Q: The target is an ECF-subfamily RNA polymerase sigma-70 factor from Bacteroidota: MNPNPADNHLVNMALRGDTQAFGVIIKNTEKLVAGIVCRMISDPEDRKDLAQDIYLKVYKQLPNFRHQSKLSTWIAQISYNSCMDHLRKKKLLLPGEVMPEGSETFIFSKDVTLILNTAIDQLSPVYKTLITLYHQEELSYEEIGQITGLPDGTVKNYLFRARKALREYLTFHYKKEDL

The starting binder is a nanobody, numbered sequentially along its chain: QVQLVESGGGLVQAGGSLRLSCAASGRSIRDYEMGWFRQAPGKEREIVGAISKSGRRKYYADSVRGRVTISRDYAQNTVYLQMNSLKPEDTAVYYCAATDLFPDFDDAGEGEFQYWGQGTQVTVSS

The predicted pose of the binder on its target:
């Protein structure tokens, strides 16, 4: 099944050398790619380097896109894999669960968005990415499984654990009235 | 901070239809996951359904699945609950709710929603 006929047209134009079409591909996907990269990679210079490498890889691999998924999902898979490779090379992979920080960290804010982003930052790179893909980008469990290589049951279980850890962190560090 | 006002409740015969509206102000509904809850006399408040920020993901409780539809209108900053084939068991006060926390759509409860309307009464007569 072809999930998005507009992707087919855009990809075909880009493959014919239409640089504006490839620019549209970048524009349409840059939020998703940035979301993955920023959640998985902490160093700003590494983020910039990886984002460039990801789109170079997309450009080179575009003829291999098989139209069996959304173009955005396929690009997200390239993004996730690039970040995972980077983390392995740096030996920066952590357990997939949140470890609550001690009482040394107090965050006094009435901005719920800032409170939530601070809590998300405590999660492992994989858990942060799953939260972003499922809750912020609203991808399906199937799409997330394609991006991450995780089985659907594992995606659901990790999301459950990630949400539970977020709620525990928020309850430990913030008053309910601030949530 | 978002403020929510429900409307559209009333008396309806069994088998009938009703559309509830939840008008939001102060903030755009684009920023929130939205839900509809209900509370029958002597019962706890229960979820009816929920809709994601984009509207692509929707959840409906088993008791109403196939009979209700949640939708949003970003231009009017309003969320709707269309209810069809109403039963006397649907009699309740219906509440609109919003959150920017991450509700578990498969098991969302009232504690995951931050902002609430005042409710609108729906009465289904036999």
């Amino acid at each position: 099944m072809n999930p998005n006929p507009a992707d087919n047209h855009l990809v075909n134009m880009a493959l014919r050398g239409d640089t504006q079409a490839f620019g549209v591909i970048i524009k349409n996907t840059e939020k998703l790619v940035a979301g993955i990269v920023c959640r998985m990679i902490s160093d700003p210079e590494d983020r910039k380097d990886l984002a460039q490498d990801i789109y170079l890889k997309v450009y080179k691999q575009l003829p291999n896109f098989r139209h069996q998924s959304k173009l955005s999902t396929w690009i997200a898979q390239i993004s996730y894999n690039s970040c995972m490779d980077h983390l392995r090379k740096k030996k920066l992979l952590l357990p997939g669960e949140v470890m609550p920080e001690g009482s040394e960290t107090f965050i006094f804010s009435k901005d719920v968005t800032l409170i939530l982003n601070t809590a998300i930052d405590q999660l492992s790179p994989v858990y942060k990415t799953l939260i972003t893909l499922y809750h912020q980008e609203e991808l399906s469990y199937e799409e997330i499984g394609q991006i991450t290589g995780l089985p659907d049951g594992t995606v659901k279980n990790y999301l459950f654990r990630a949400r539970k850890a977020l709620r525990e962190y928020l309850t430990f560090h913030y008053k309910k009235e601030d949530l | 901070q978002v403020q929510l006002v429900e409307s559209g409740g009333g008396l309806v015969q069994a088998g009938g239809s009703l559309r509830l509206s939840c008008a939001a102000s102060g903030r755009s509904i684009r920023d929130y996951e939205m839900g509809w809850f209900r509370q029958a006399p002597g019962k706890e408040r229960e979820i009816v359904g929920a809709i994601s920020k984009s509207g692509r993901r929707k959840y409906y409780a088993d008791s109403v699945r196939g009979r209700v539809t949640i939708s949003r209108d970003y231009a009017q900053n309003t969320v709707y609950l269309q209810m069809n084939s109403l039963k006397p068991e649907d009699t309740a006060v219906y509440y609109c709710a919003a959150t920017d926390l991450f509700p578990d759509f498969d098991d969302a409860g009232e504690g995951e929603f931050q902002y609430w309307g005042q409710g609108t009464q729906v009465t289904v007569s036999s």

All structures and binding effects here are predictions from modelled interfaces, not measurements.

Q: Up, down or flat: what do the binder swaps R56F and F102T do to predicted binding?

A: Down. The mutant has no reliable docked position. The binder's Arg56, in CDR2, only brushes target Glu137 and Glu138, but Phe102, in CDR3, nestles among target Leu116, Ile120, Ile131, His135, Arg163 and Leu166. Threonine seems too small and polar for that largely greasy pocket, though either swap could be responsible.

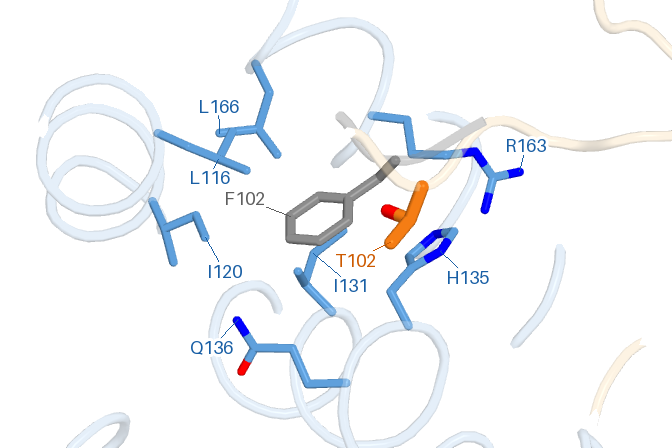
F102T laid onto the parent's pose near target Leu116, Ile131 and His135, with the old side chain gray, the new one orange and target residues blue. Throughout, dashed lines are the polar contacts of just the one model drawn; the text follows the consensus of the predictions, so the two can differ.

Q: Where does S52D with R57H stand against the parent sequence?

A: Behind it, as predicted, with no dependable pose. In CDR2, Ser52 hydrogen-bonds to target Glu138, and Arg57 to the backbone of target Tyr134, Glu138 and Leu139. Aspartate may repel Glu138, and histidine lacks arginine's reach.

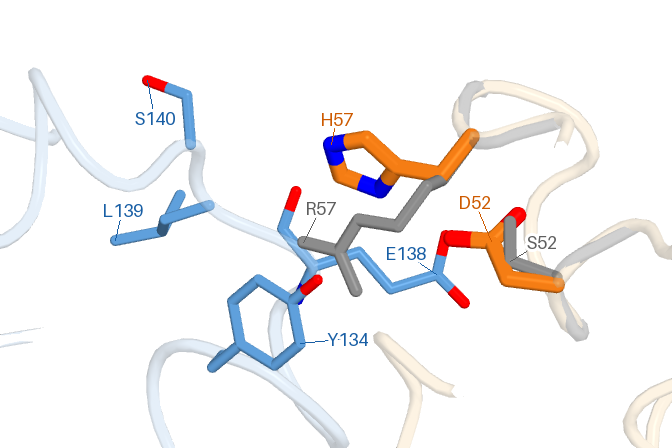
S52D and R57H laid onto the parent's pose near target Tyr134, Glu138 and Leu139.

Q: Is R56G with E112D likely to hurt?

A: Yes, it likely does, and the binding mode becomes uncertain. The binder's Arg56 and its CDR3 Glu112 make only glancing contacts, the latter with target Arg167. Those explain little, though removing a positive charge near target glutamates could matter.

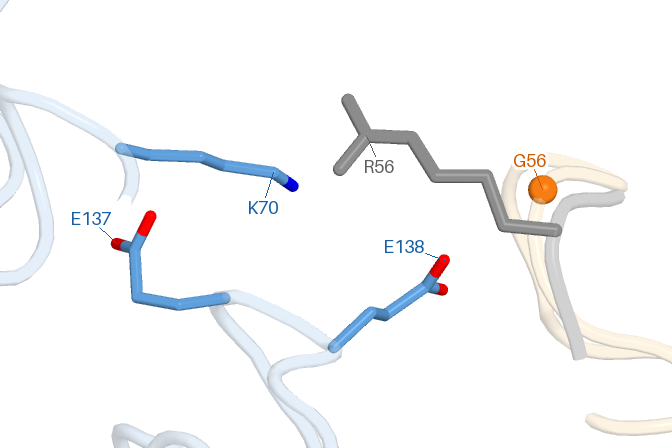
R56G with target Lys70, Glu137 and Glu138.

Q: What's the verdict on R57L with F102E?

A: Unfavourable, with weaker predicted binding and no trustworthy placement. Leucine's side chain cannot make Arg57's hydrogen bonds, and glutamate would bring a charge into Phe102's hydrophobic pocket. Either might suffice.

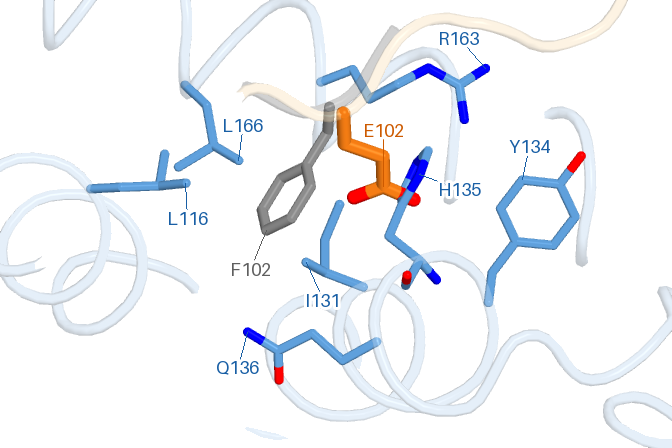
F102E laid onto the parent's pose near target Leu116, Ile131 and Leu166.

Q: Does R57S alone send predicted binding up, down or flat?

A: Down, again without a settled pose. The parent sequence apparently relies on Arg57, which lies against target Tyr134 and Glu138 while bonding to the backbone there.

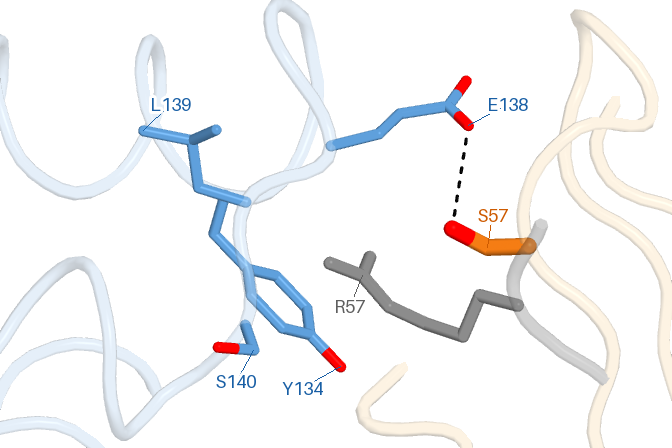
R57S with target Tyr134, Glu138 and Leu139.

Q: How does R57S with D100F compare with the parent sequence?

A: It is predicted far ahead, and becomes the parent sequence. In CDR3, Asp100 touches only target Val112, whereas Phe100 also reaches Leu170 and Leu179, a nonpolar patch suited to an aromatic ring. Ser57 hydrogen-bonds to target Glu138. The binder's Gln1 and Arg27 gain bonds to the backbone of target Glu177 and Lys110, respectively. Since R57S alone loses ground, D100F appears to drive the gain.

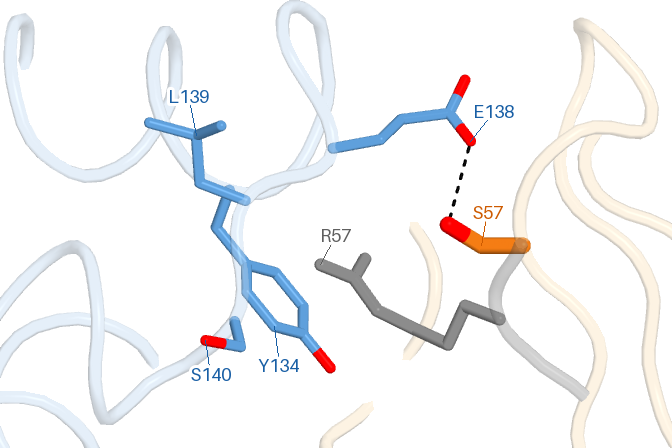
R57S with target Tyr134, Glu138, Leu139 and Ser140.

Q: Would you expect D31N to harm the interaction?

A: No, it probably stays the same, so Asp31 remains. In CDR1, both aspartate and asparagine rest against target Val112 and hydrogen-bond to Thr113, suggesting the charge is dispensable.

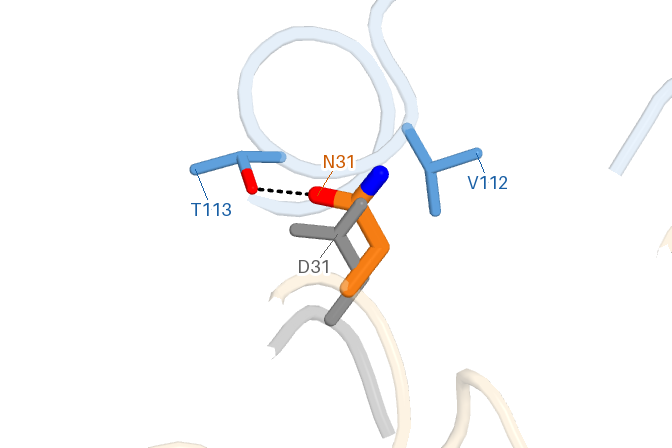
D31N with target Val112 and Thr113.

Q: And the verdict on P103F with D104G?

A: Favourable: predicted binding improves, and both CDR3 swaps carry forward. Pro103 grazes target Arg163, and Phe103 only skims that residue and His135. Gly104 gives up Asp104's hydrogen bond to target Tyr141 and its salt bridge, in this parent, to Lys156. However, the binder's Asp106 takes over at Tyr141, and Phe102 gains contact with target Leu166. The loop may sit better, but this pair cannot show which swap helps.

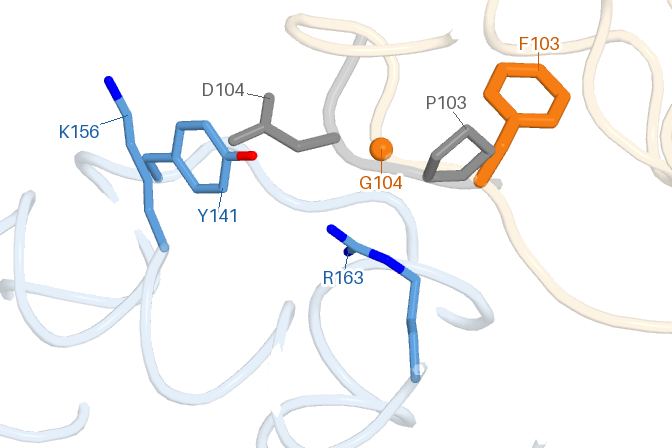
P103F and D104G with target Tyr141, Lys156 and Arg163.

Q: Up, down or flat for S54G with L101I?

A: Down, in the prediction. Glycine removes the hydrogen bond from Ser54, in CDR2, to target Glu138. In CDR3, Leu101 lies against target Leu166, Arg167 and Leu170, while isoleucine, branching nearer the backbone, misses Leu166. Both losses plausibly contribute.

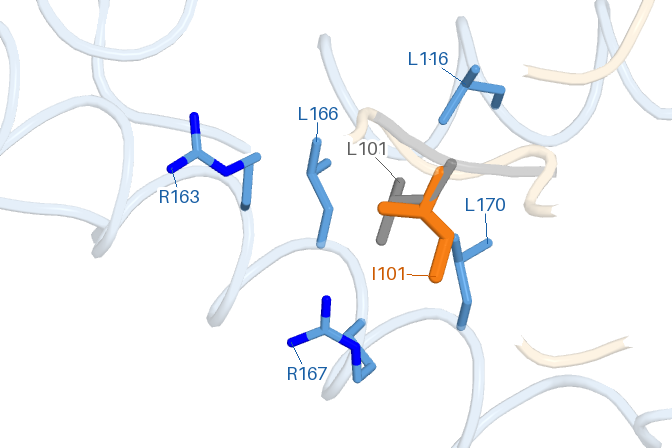
L101I with target Leu166, Arg167 and Leu170.

Q: Where does G111S stand?

A: Predicted level with the parent sequence, which stays. Gly111, in CDR3, only grazes target Arg167, and serine finds no lasting partner, so little seems at stake.

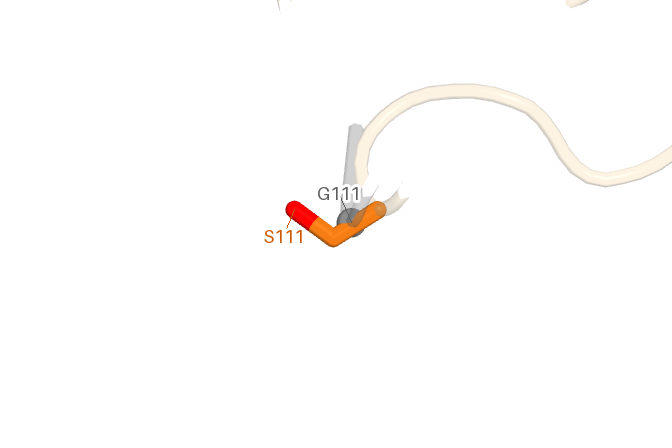
G111S, with no target residue close enough to be drawn.

Q: Is D31I likely to hurt?

A: No, predicted binding holds about steady, and the swap is not kept. Isoleucine still touches target Val112 but cannot hydrogen-bond to Thr113. The binder's Gln1 also loses its bond to target Glu177, while Phe105 gains contacts with target Tyr134 and Glu138. These changes may offset each other.

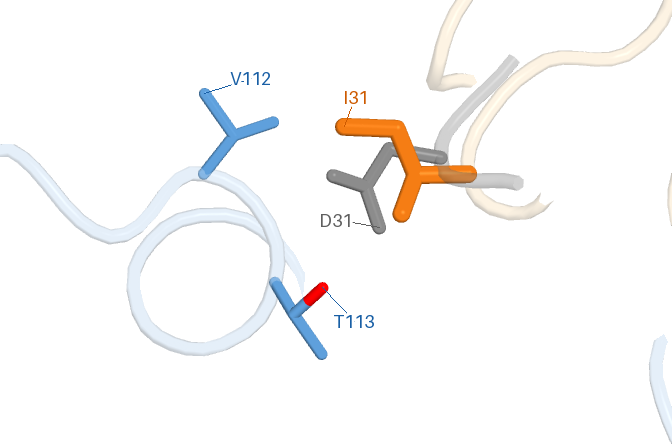
D31I with target Val112 and Thr113.

Q: What's the call on K53M?

A: Unfavourable, with weaker binding expected. Lys53, in CDR2, scarcely reaches target Leu116, and methionine makes no steady contact. The cost may be indirect, since the binder's Phe102 slips off target Leu166, and Asp106 no longer lies against target Tyr141.

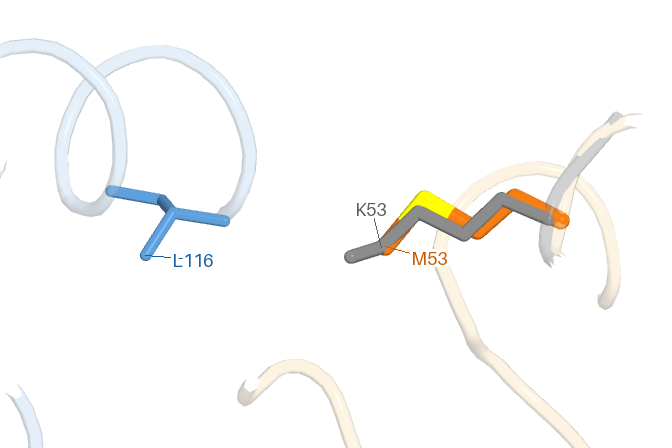
K53M with target Leu116.

Q: Which way does F102V move predicted binding?

A: Down. Of the whole target pocket around Phe102, valine retains only His135, and the binder's Asp106 loses its packing against target Tyr141. Being hydrophobic is apparently not enough without the bulk to span the pocket.

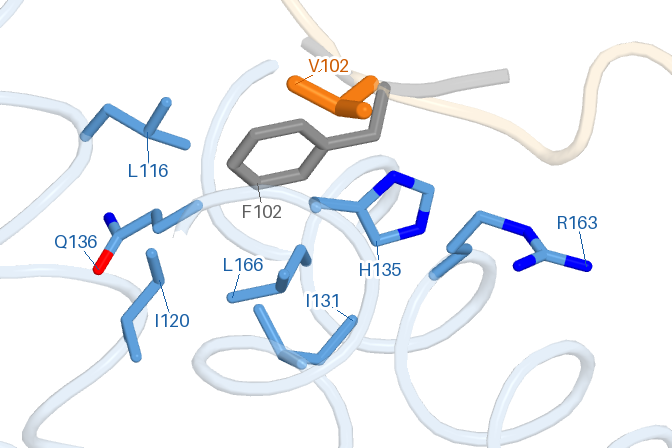
F102V with target Leu116, Ile120, Ile131, His135 and Leu166.

Q: Where does G104D stand relative to the parent sequence?

A: Ahead in the prediction, making it the new parent sequence. Gly104 merely brushes target Arg163, whereas aspartate forms a salt bridge with it and hydrogen-bonds to target Tyr134 and Tyr141. The binder's Phe105 also engages Tyr134. These gains seem to outweigh Asp106's lost bonds to target Tyr141 and Lys156, and binder Glu112's lost salt bridge to target Arg167. Because restoring Asp104 helps, the earlier paired gain points to P103F.

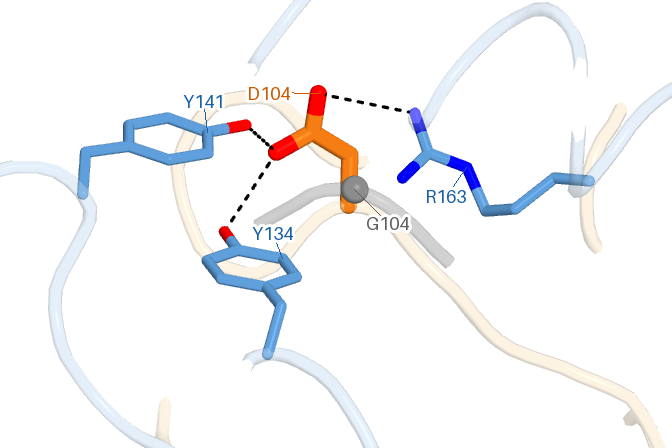
G104D with target Tyr134, Tyr141 and Arg163.

Q: Could Y115Q weaken the interaction?

A: Probably not: it is predicted about the same, and Tyr115 stays. This CDR3 tyrosine leans on target Lys176 and hydrogen-bonds to its backbone, while glutamine hardly reaches it. That contact appears to add little.

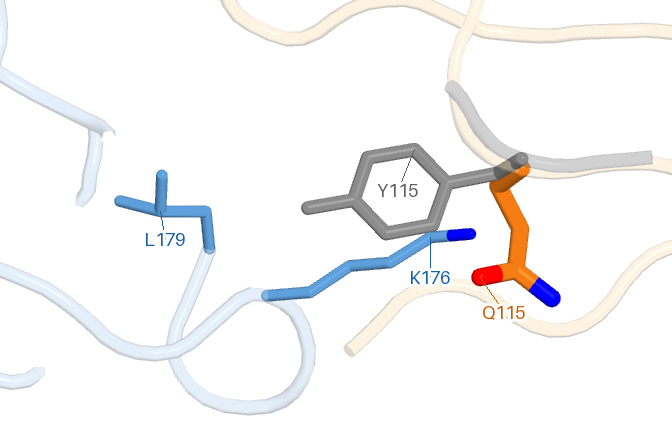
Y115Q with target Lys176 and Leu179.

Q: What's the verdict on F103P with G111S?

A: Strongly unfavourable, with much weaker predicted binding. Neither ring at binder position 103 does more than graze the target, and Ser111 again has no stable contact. Yet the neighbours shift: Leu101 trades target Arg167 for His135 and Arg163, and Phe102 loses target Leu116 and Ile120. Since G111S is neutral in an earlier parent, proline is the likelier cause, perhaps by constraining the loop.

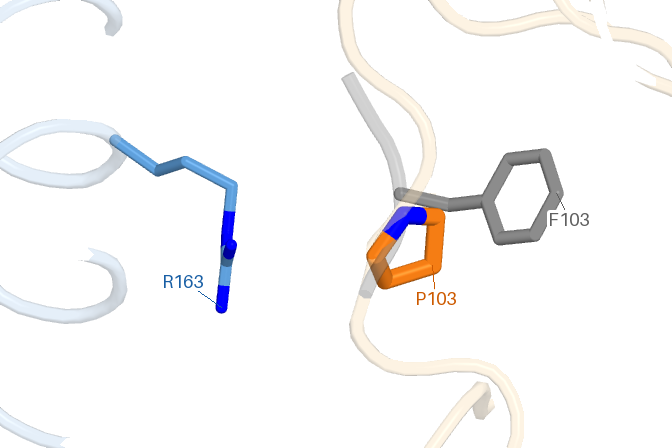
F103P with target Arg163.

Q: Is F102W predicted up, down or flat?

A: Down. Tryptophan keeps most of the pocket contacts but loses target Arg163, and the binder's Phe105 comes away from target Tyr134. The larger ring may displace the loop. With valine also worse, phenylalanine looks the best fit tried.

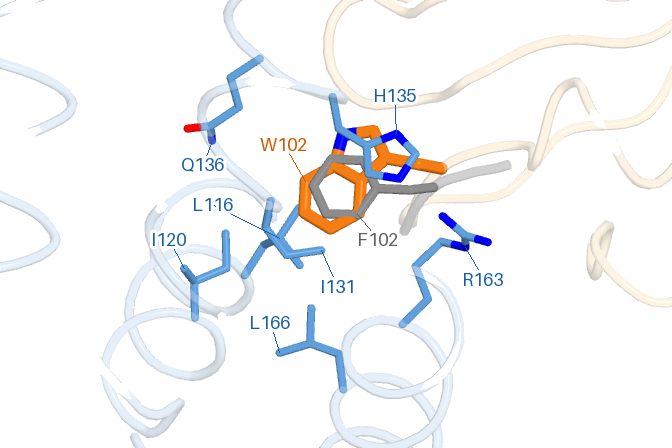
F102W with target Leu116, Ile131, His135 and Arg163.

Q: Where does D31E with F105I stand?

A: Far behind, by prediction. The longer Glu31 loses the hydrogen bond to target Thr113. Phe105, in CDR3, lies against target Tyr134, His135 and Glu138 and bonds to Tyr134 through its backbone, whereas isoleucine holds none of these. The binder's Asp104 also loses its salt bridge to target Arg163. Position 31 tolerates other swaps, so F105I is the stronger suspect, though it is not tested alone.

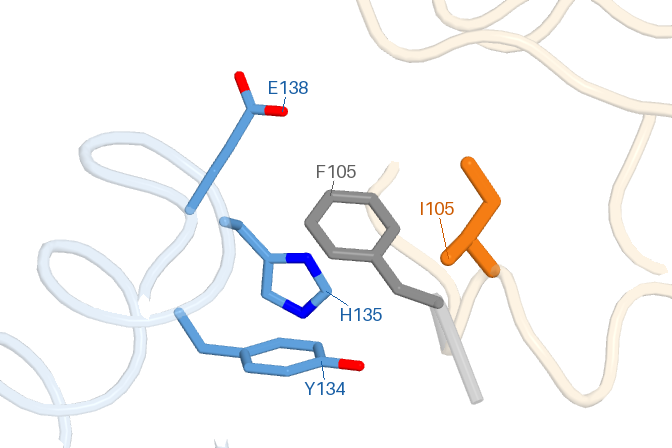
F105I with target Tyr134, His135 and Glu138.

Q: Which design comes out best overall?

A: The one carrying R57S, D100F and P103F, with Asp104 restored. It is predicted to bind far better than the start, with moderate confidence in its interface: QVQLVESGGGLVQAGGSLRLSCAASGRSIRDYEMGWFRQAPGKEREIVGAISKSGRSKYYADSVRGRVTISRDYAQNTVYLQMNSLKPEDTAVYYCAATFLFFDFDDAGEGEFQYWGQGTQVTVSS

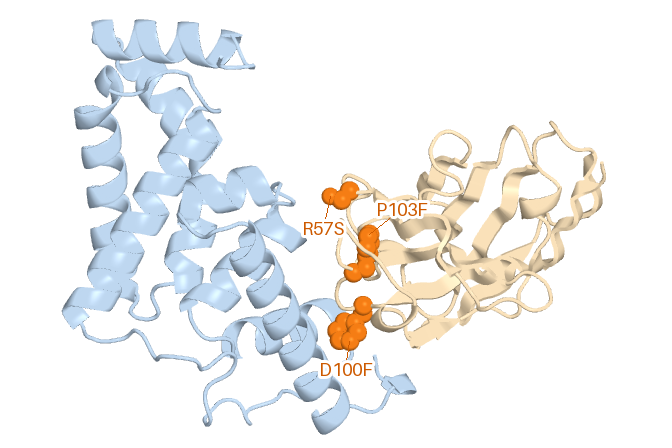
The whole final complex, with the target pale blue, the binder pale orange and side chains that differ from the start as orange spheres.

Q: What does this target want from a binder?

A: The predictions favour a hydrophobic CDR3 laid against the target's helices. Phe100 covers target Leu116, Leu170 and Leu179, Leu101 meets Leu166, Arg167 and Leu170, and Phe102 fills the pocket around Ile120, Ile131 and His135. Phe105 rests on target Tyr134, while Phe103 seems to help through loop shape.

Beside that core, they favour an acid at binder position 104, facing target Arg163, Tyr134 and Tyr141, and hydrogen-bond donors around target Glu138, supplied by the binder's Ser52, Ser54, Arg56 and Ser57. Ser57 is supported only alongside Phe100. Binder positions 31, 111 and 115 tolerate the single swaps tried.

They disfavour shrinking or enlarging Phe102, methionine in place of Lys53, and glycine in place of Asp104. With less certainty, because the evidence comes from paired swaps, they also argue against proline at 103, isoleucine at 101 or 105, and removing donors or adding an acid near target Glu138.